# Tuning a nanobody against a Rap1a immunity domain protein

The target is a Rap1a immunity protein domain-containing protein from Alcaligenaceae: MKLFVPLLSLAALTAQPALAAEPWTGAFWNEQCAPGAGGEASLGCSSFVMGAIDGMRVQSMATKTPLPFCAPGNVSTGRTVELFRQRLASRPQDHGLPAVVILVNALGEAYPCKQ

The starting binder is a nanobody: QVQLVESGGGLVQAGGSLRLSCAASGSISNIFLMGWYRQAPGKERELVAAILLKTGEAYYADSVKGRFTISRDNAKNTVYLQMNSLKPEDTAVYYCAAKELGRGREYWGQGTQVTVSS

Folding the sequences together gives this model.
């Protein structure tokens, strides 16, 4: 017997914005990191932020080059994401920059290294 | 302290070209990124172009891609914005900015007016 299932998901696919910002930009992650109905950032936002930080930490260890921020090892993912989100929201003029630059500067402002 | 000195603004007809320059001086060893922002009357300041000083990698707002080119001369601590195919919508005060990585410090020039007549 032929299965007769209408694909309602097709309408959702056609509703996606055609002018989404490039995934490397602050504009993209400003949208992705905006809080949902419960006030939480998406899993994609949290994964991006922690992946970027972990990549920077590995590079710092491998090259023996100091990080441009001095966050304690026990700082939470949630705190880090909030710092990133707040800088994105407060600085729309920077949304054309790479998101990782914005993230590094958010962390460096919150956790400055001794100079 | 970092000082930024802008030059090259002015009045030009639509379709014309201008070249902006921004020379940095002072305690510049920690400057990671330089670039240009613009602000039209009644609008928010927005990024136009930026360049990483160590690598030369450049970033552009969508509205200027293909028309504007940012470049650097590290020996002179200067960045340039070549603006081609100018449109009346490009009319704004253009500000040079310099940013330190990680510290959140940023430095701004006084701005230079660019006016594109139709």
């Amino acid at each position: 017997m032929k299965l007769f299932v209408p694909l309602l998901s097709l309408a959702a696919l056609t509703a996606q914005p055609a002018l989404a910002a490039e995934p490397w930009t602050g504009a993209f992650w400003n949208e992705q990191c905006a809080p949902g109905a419960g006030g939480e950032a998406s899993l994609g936002c949290s994964s991006f932020v922690m992946g970027a930080i972990d990549g920077m930490r590995v590079q710092s260890m491998a090259t023996k080059t100091p990080l441009p921020f001095c966050a304690p090892g026990n700082v939470s993912t949630g705190r880090t994401v909030e710092l990133f989100r707040q800088r994105l929201a407060s600085r729309p003029q920077d949304h054309g920059l790479p998101a990782v630059v914005i993230l590094v500067n958010a962390l460096g402002e919150a956790y400055p290294c001794k100079q | 302290q970092v000082q930024l000195v802008e030059s090259g603004g002015g009045l030009v007809q639509a379709g014309g070209s201008l070249r902006l320059s921004c020379a940095a001086s002072g305690s510049i060893s920690n400057i990671f990124l330089m670039g240009w922002y613009r602000q039209a009357p009644g609008k928010e300041r927005e990024l136009v172009a930026a360049i990483l000083l160590k690598t030369g990698e450049a970033y552009y707002a969508d509205s200027v891609k293909g028309r504007f080119t940012i470049s650097r001369d590290n020996a002179k601590n200067t960045v340039y914005l070549q603006m081609n195919s100018l449109k009346p919508e490009d009319t704004a005060v253009y500000y040079c900015a310099a940013k330190e990585l990680g510290r959140g410090r940023e430095y701004w020039g006084q701005g230079t007016q660019v006016t594109v007549s139709s």

Nanobody residues are numbered sequentially, without an antibody numbering scheme. All structures and binding outcomes here come from computation, and none is measured.

The site spans helices and loops. The binder's Phe32 and Tyr59 rest on target Val101 and on Trp24 and Pro98, respectively, while its framework meets target Gln93, Asp94, Gly96 and Leu97. Its third binding loop, CDR3, reaches from target Pro68 to the charged Arg91 and Asp94. Mutations always refer to the binder.

## 1. Leu52Phe

Leu52Phe seems to leave predicted affinity intact. This CDR2 leucine has no stable contact, whereas phenylalanine reaches target Val101. The extra hydrophobic contact brings no clear benefit, so the starting design stays.

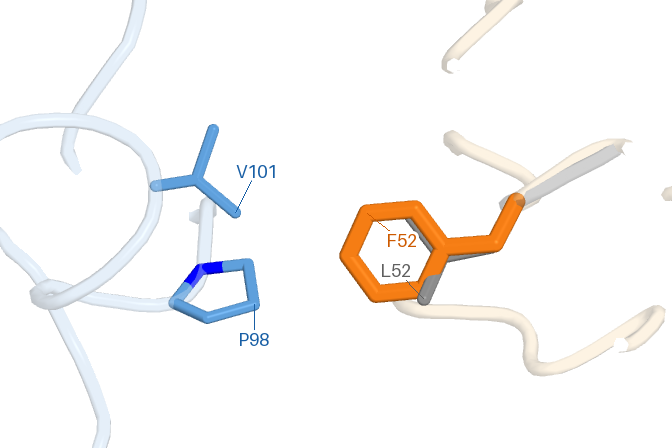
Leu52Phe near target Pro98 and Val101, with the old side chain gray, the new one orange and target residues blue. Only one of the repeated predictions is pictured each time, with dashes for its possible hydrogen bonds; a bond that most other predictions lack is treated as absent in the text.

## 2. Gly104Met and Glu106Lys

Variant Gly104Met/Glu106Lys is predicted to be strongly affinity-lowering. In CDR3, Gly104 only grazes target Arg87, and Glu106 forms a salt bridge with target Arg91. The variant cannot be placed reliably. Added bulk or a positive charge facing arginine could be responsible, and both mutations are dropped.

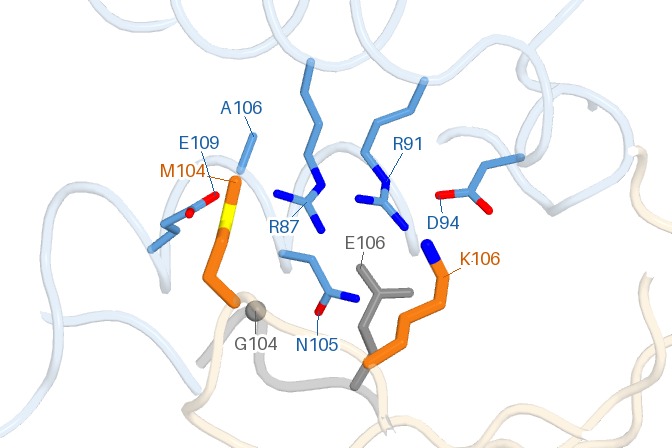
Gly104Met and Glu106Lys, overlaid on the earlier pose, near target Arg87, Arg91, Asp94 and Glu109.

## 3. Leu101Tyr

Predicted engagement of the target by the Leu101Tyr variant intensifies. The CDR3 leucine lies against target Pro68 and Val104. Tyrosine keeps Pro68, adds Leu67 and hydrogen-bonds to the backbone of Pro66, so a polar-tipped ring appears to suit this target loop. Binder Gly102 also trades its backbone bonds to target Asn105, Gly108 and Glu109 for one to Cys113. This becomes the best design so far.

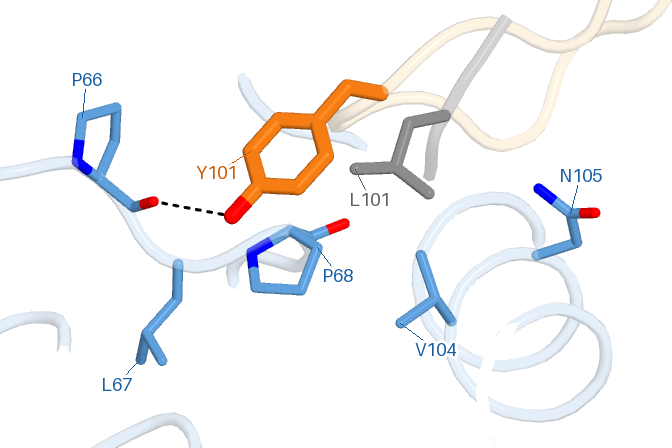
Leu101Tyr beside target Pro66, Leu67, Pro68 and Val104.

## 4. Gly104Ala

Gly104Ala seems to diminish predicted affinity sharply. Glycine skims target Arg87, Asn105, Gly108 and Glu109. Alanine presses against the last two, while binder Tyr101 loses target Leu67. Perhaps even a methyl group crowds this spot, or the loop needs a backbone shape that glycine adopts easily. Glycine stays.

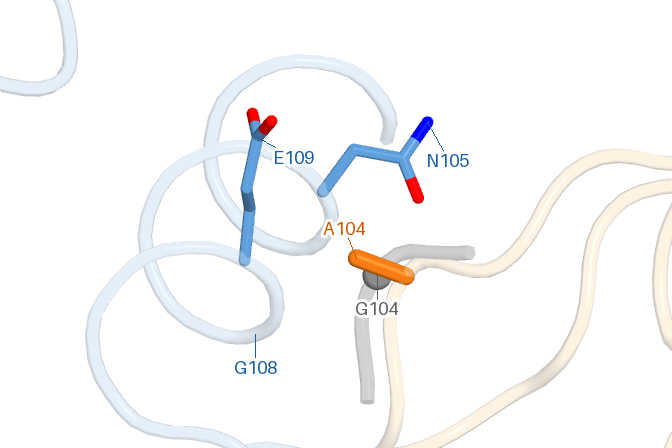
Gly104Ala beside target Asn105, Gly108 and Glu109.

## 5. Tyr101Arg

Variant Tyr101Arg is predicted to be severely affinity-lowering. Tyrosine touches target Pro66, Leu67 and Pro68, but with arginine no dependable pose emerges. A flexible, charged side chain probably fits this nonpolar patch poorly, and tyrosine is kept.

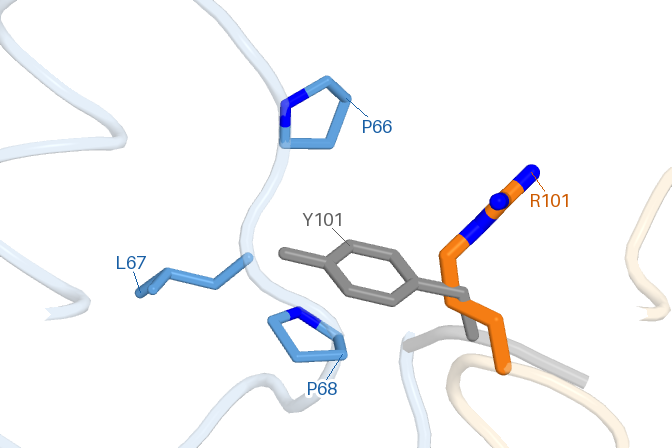
Tyr101Arg near target Pro66, Leu67 and Pro68.

## 6. Gly102Tyr and Glu106Asp

With Gly102Tyr and Glu106Asp, predicted engagement of the target intensifies. Tyr102 keeps the backbone hydrogen bonds that glycine makes here to target Pro68 and Cys113, and adds packing against both, plus Pro66 and Leu67. Binder Tyr101 gives up Pro66 and Leu67 and settles on target Val104.

Asp106, like the glutamate it replaces, forms salt bridges with target Arg87 and Arg91 while lying near the like-charged Asp94. The ring makes the more visible change, but either mutation could supply the gain. Both enter the best design so far.

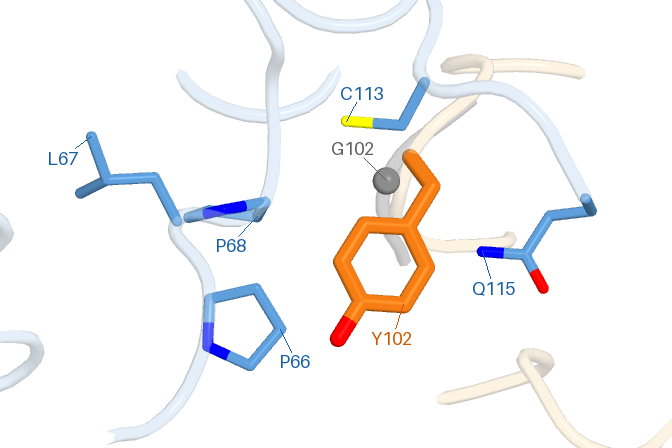
Gly102Tyr among target Pro66, Leu67, Pro68 and Cys113.

## 7. Phe32Tyr

Phe32Tyr seems to diminish predicted affinity. This CDR1 phenylalanine rests on target Val101 and Asn105. Tyrosine keeps Val101 and hydrogen-bonds to Asn105, but that bond may not repay the cost of stripping water from the hydroxyl. Phenylalanine stays.

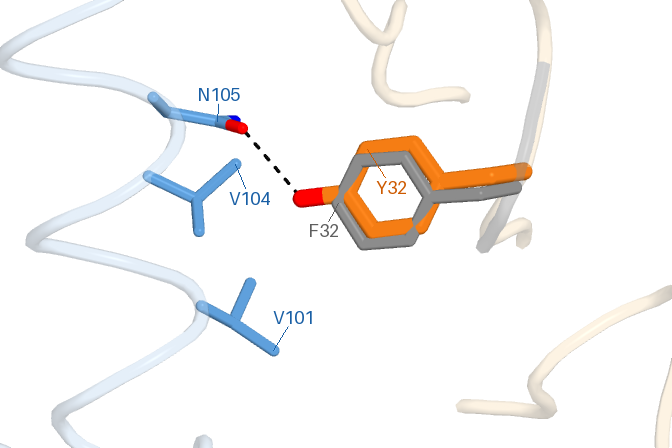
Phe32Tyr beside target Val101, Val104 and Asn105.

## 8. Tyr101Leu

Variant Tyr101Leu is predicted to be affinity-preserving. Both side chains contact target Pro68 and Val104, although with leucine, binder Tyr102 loses Pro66 and its backbone bonds. Tyrosine's earlier advantage seems to depend on context, perhaps because it no longer reaches Pro66 and Leu67. The tie leaves Tyr101 in place.

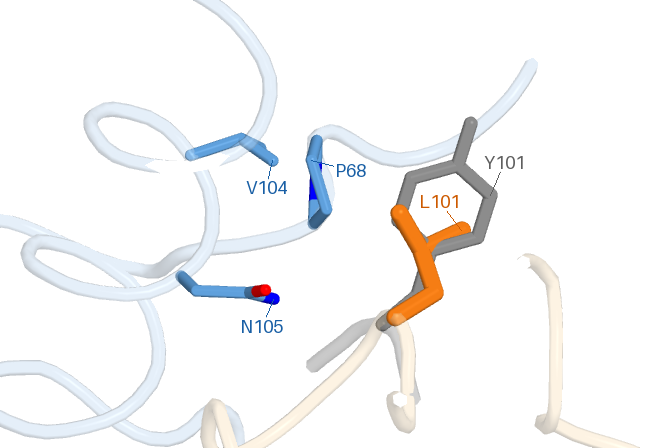
Tyr101Leu beside target Pro68, Val104 and Asn105.

## 9. Tyr59Gly and Glu100Gly

Modelled engagement by the Tyr59Gly/Glu100Gly variant wanes steeply. Tyr59, in CDR2, covers target Trp24 and Pro98, whereas Glu100, in CDR3, only brushes target Asn105. The variant's pose is uncertain. Losing the ring is a plausible cause, though extra glycines could also loosen the loops. Neither is kept.

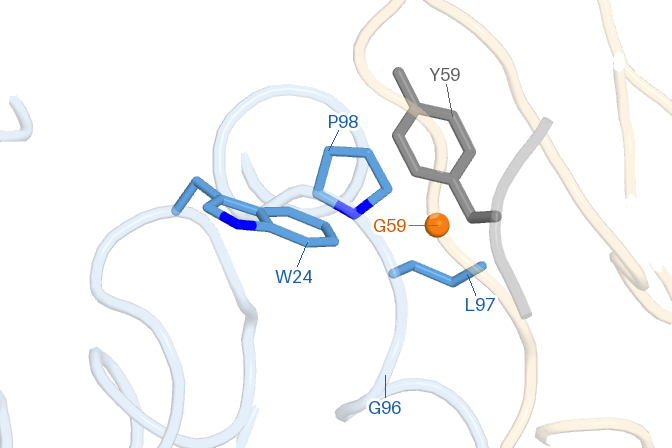
Tyr59Gly near target Trp24, Leu97 and Pro98.

## 10. Lys99Leu and Asp106Glu

Together, Lys99Leu and Asp106Glu seem to diminish predicted affinity greatly. Lys99, in CDR3, forms a salt bridge with target Asp94 and lies along Leu97, despite the nearby positive Arg87. Leucine loses these contacts and only grazes target Val101 and Asn105. Glu106 keeps both arginine bridges, but binder Arg103 and Gly104 lose backbone bonds to target Glu109 and Arg87. The missing lysine bridge is a suspect, though unproven, and the pair is dropped.

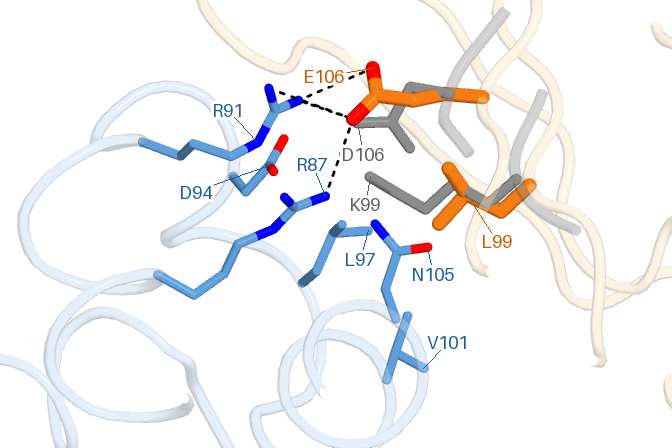
Lys99Leu and Asp106Glu near target Arg87, Arg91, Asp94 and Leu97.

## 11. Leu52Phe and Tyr102Asn

Variant Leu52Phe/Tyr102Asn is predicted to be affinity-preserving. Phe52 again reaches target Val101, while Asn102 gives up tyrosine's packing and backbone bonds around target Pro68 and Cys113. The contacts do not explain why this costs so little: the ring may be dispensable, or Phe52 may compensate. The best design so far stands.

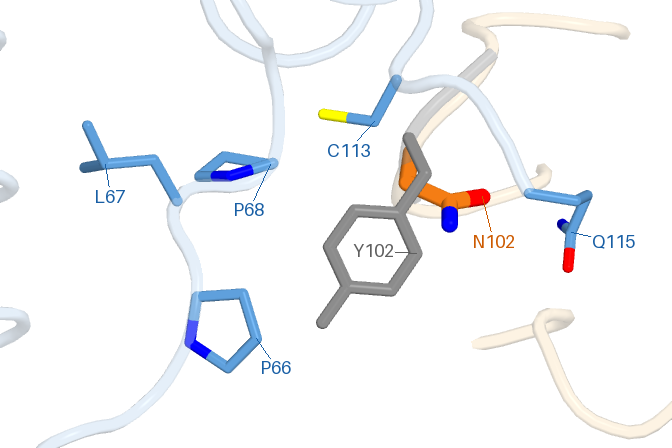
Tyr102Asn near target Pro66, Leu67, Pro68 and Cys113.

## 12. Met34Arg

Predicted engagement by the Met34Arg variant persists essentially unchanged. Neither side chain at this CDR1 position contacts the target consistently. Binder Tyr102 loses its backbone bonds and Arg103 gains a hydrogen bond to target Cys113, with no clear net effect. Methionine stays.

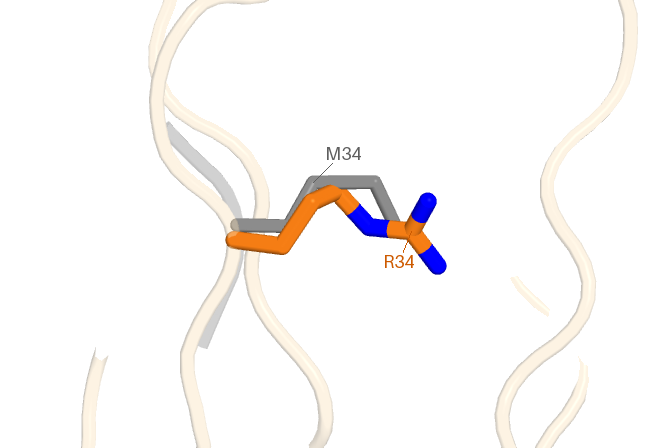
Met34Arg, with no target residue close enough to draw.

## 13. Tyr59Met

Tyr59Met seems to diminish predicted affinity heavily. Methionine keeps target Pro98 but loses Trp24. Binder Tyr102 also loses contacts, though the same losses were tolerated with Met34Arg. This suggests that a flat ring spanning tryptophan and proline matters more than hydrophobicity alone, and Tyr59 is retained.

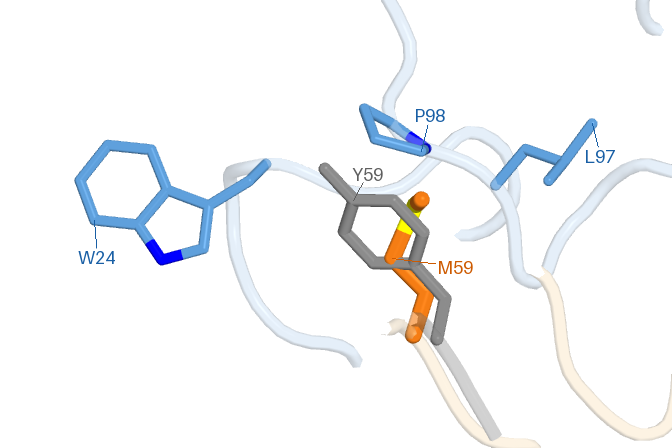
Tyr59Met beside target Trp24, Leu97 and Pro98.

## 14. Tyr102Leu and Asp106Glu

Variant Tyr102Leu/Asp106Glu is predicted to be strongly affinity-lowering. Leucine only skims the target around Pro68 and Cys113, without tyrosine's backbone bonds. Glu106 keeps target Arg91 but loses Arg87. Since the Asn102 variant tolerates similar losses, the longer acid may share the blame. Both are dropped.

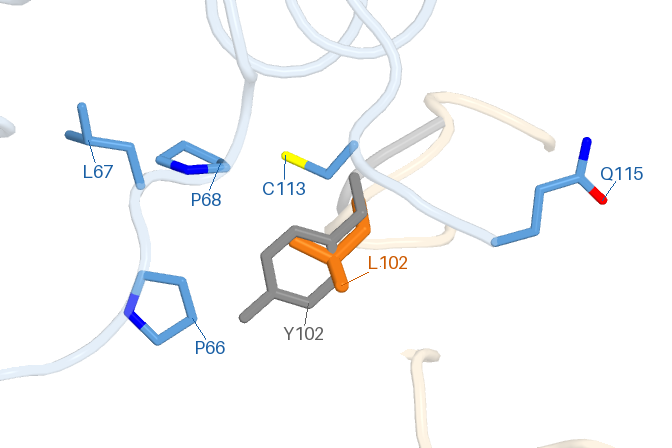
Tyr102Leu near target Pro66, Leu67, Pro68 and Cys113.

## 15. Tyr102Arg and Asp106Thr

Modelled engagement by the Tyr102Arg/Asp106Thr variant wanes sharply. Arginine preserves most of tyrosine's contacts and hydrogen-bonds to the backbone of target Leu67. Neutral threonine forfeits the bridges to target Arg87 and Arg91, and binder Arg103 and Gly104 lose their backbone bonds to target Glu109 and Arg87. The missing acid is the likelier cause, though it is not tested alone. Neither is kept.

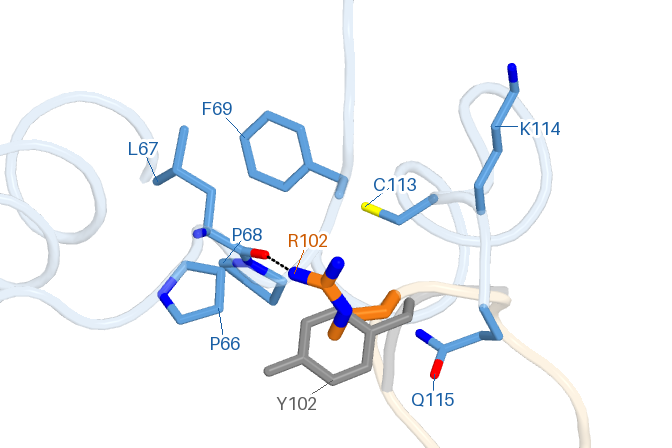
Tyr102Arg near target Pro66, Leu67, Pro68 and Cys113.

## 16. Arg103Pro

Arg103Pro seems to diminish predicted affinity drastically. This CDR3 arginine rests on target Pro112 and makes a backbone hydrogen bond with Glu109. The proline variant has no trustworthy pose. Proline lacks an amide hydrogen and restricts the backbone, so it may disrupt that bond or the loop's shape. Arginine stays.

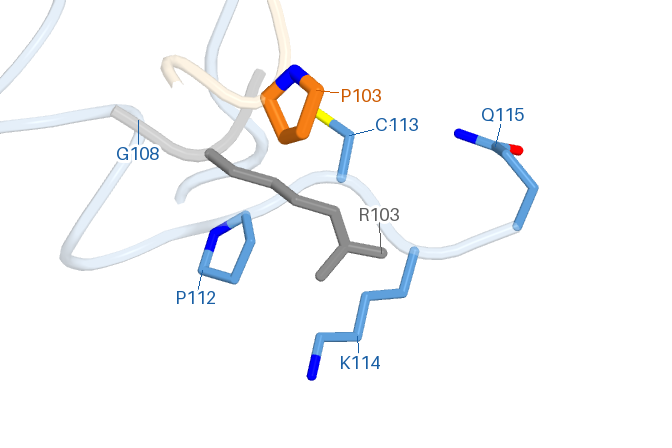
Arg103Pro near target Gly108, Pro112 and Cys113.

## What this target wants from a binder

The best design overall is design 6, carrying Leu101Tyr, Gly102Tyr and Glu106Asp: QVQLVESGGGLVQAGGSLRLSCAASGSISNIFLMGWYRQAPGKERELVAAILLKTGEAYYADSVKGRFTISRDNAKNTVYLQMNSLKPEDTAVYYCAAKEYYRGRDYWGQGTQVTVSS

It is predicted to bind far better than the start, with a confidently modelled interface.

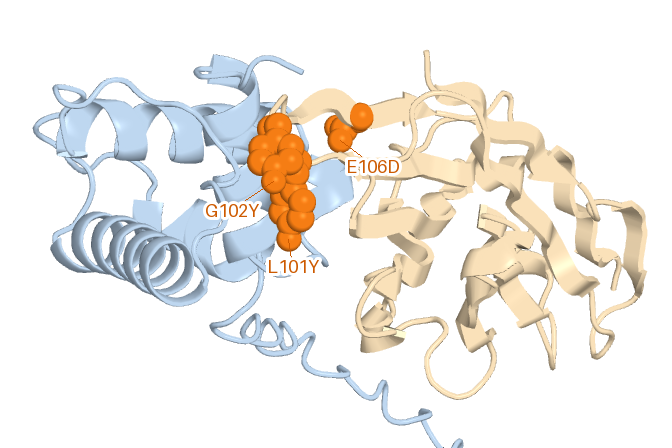
The final complex, with the target pale blue, the binder pale orange and the mutated side chains as orange spheres.

The predictions favor rings on the target's nonpolar patches: binder Tyr59 over Trp24 and Pro98, and Phe32 over Val101. Binder position 101 suits tyrosine or leucine against target Pro68 and Val104. Tyr102 covers the target from Pro66 to Pro68 and at Cys113, although asparagine serves alongside Phe52.

They also favor complementary charges, with binder Lys99 facing target Asp94, and Asp106 facing Arg87 and Arg91. This evidence comes only from paired mutations. Between these positions, Arg103 and Gly104 hold the target through backbone bonds and are best preserved. Framework Tyr37, Arg45 and Leu47 meet the target around Gln93 to Leu97 but remain untested.

The predictions argue against methionine at 59, a hydroxyl on the ring at 32, arginine at 101, proline at 103 and even a small side chain at 104. The changes tried at 34 and 52 offer no clear gain, and an added contact does not by itself mean stronger predicted binding.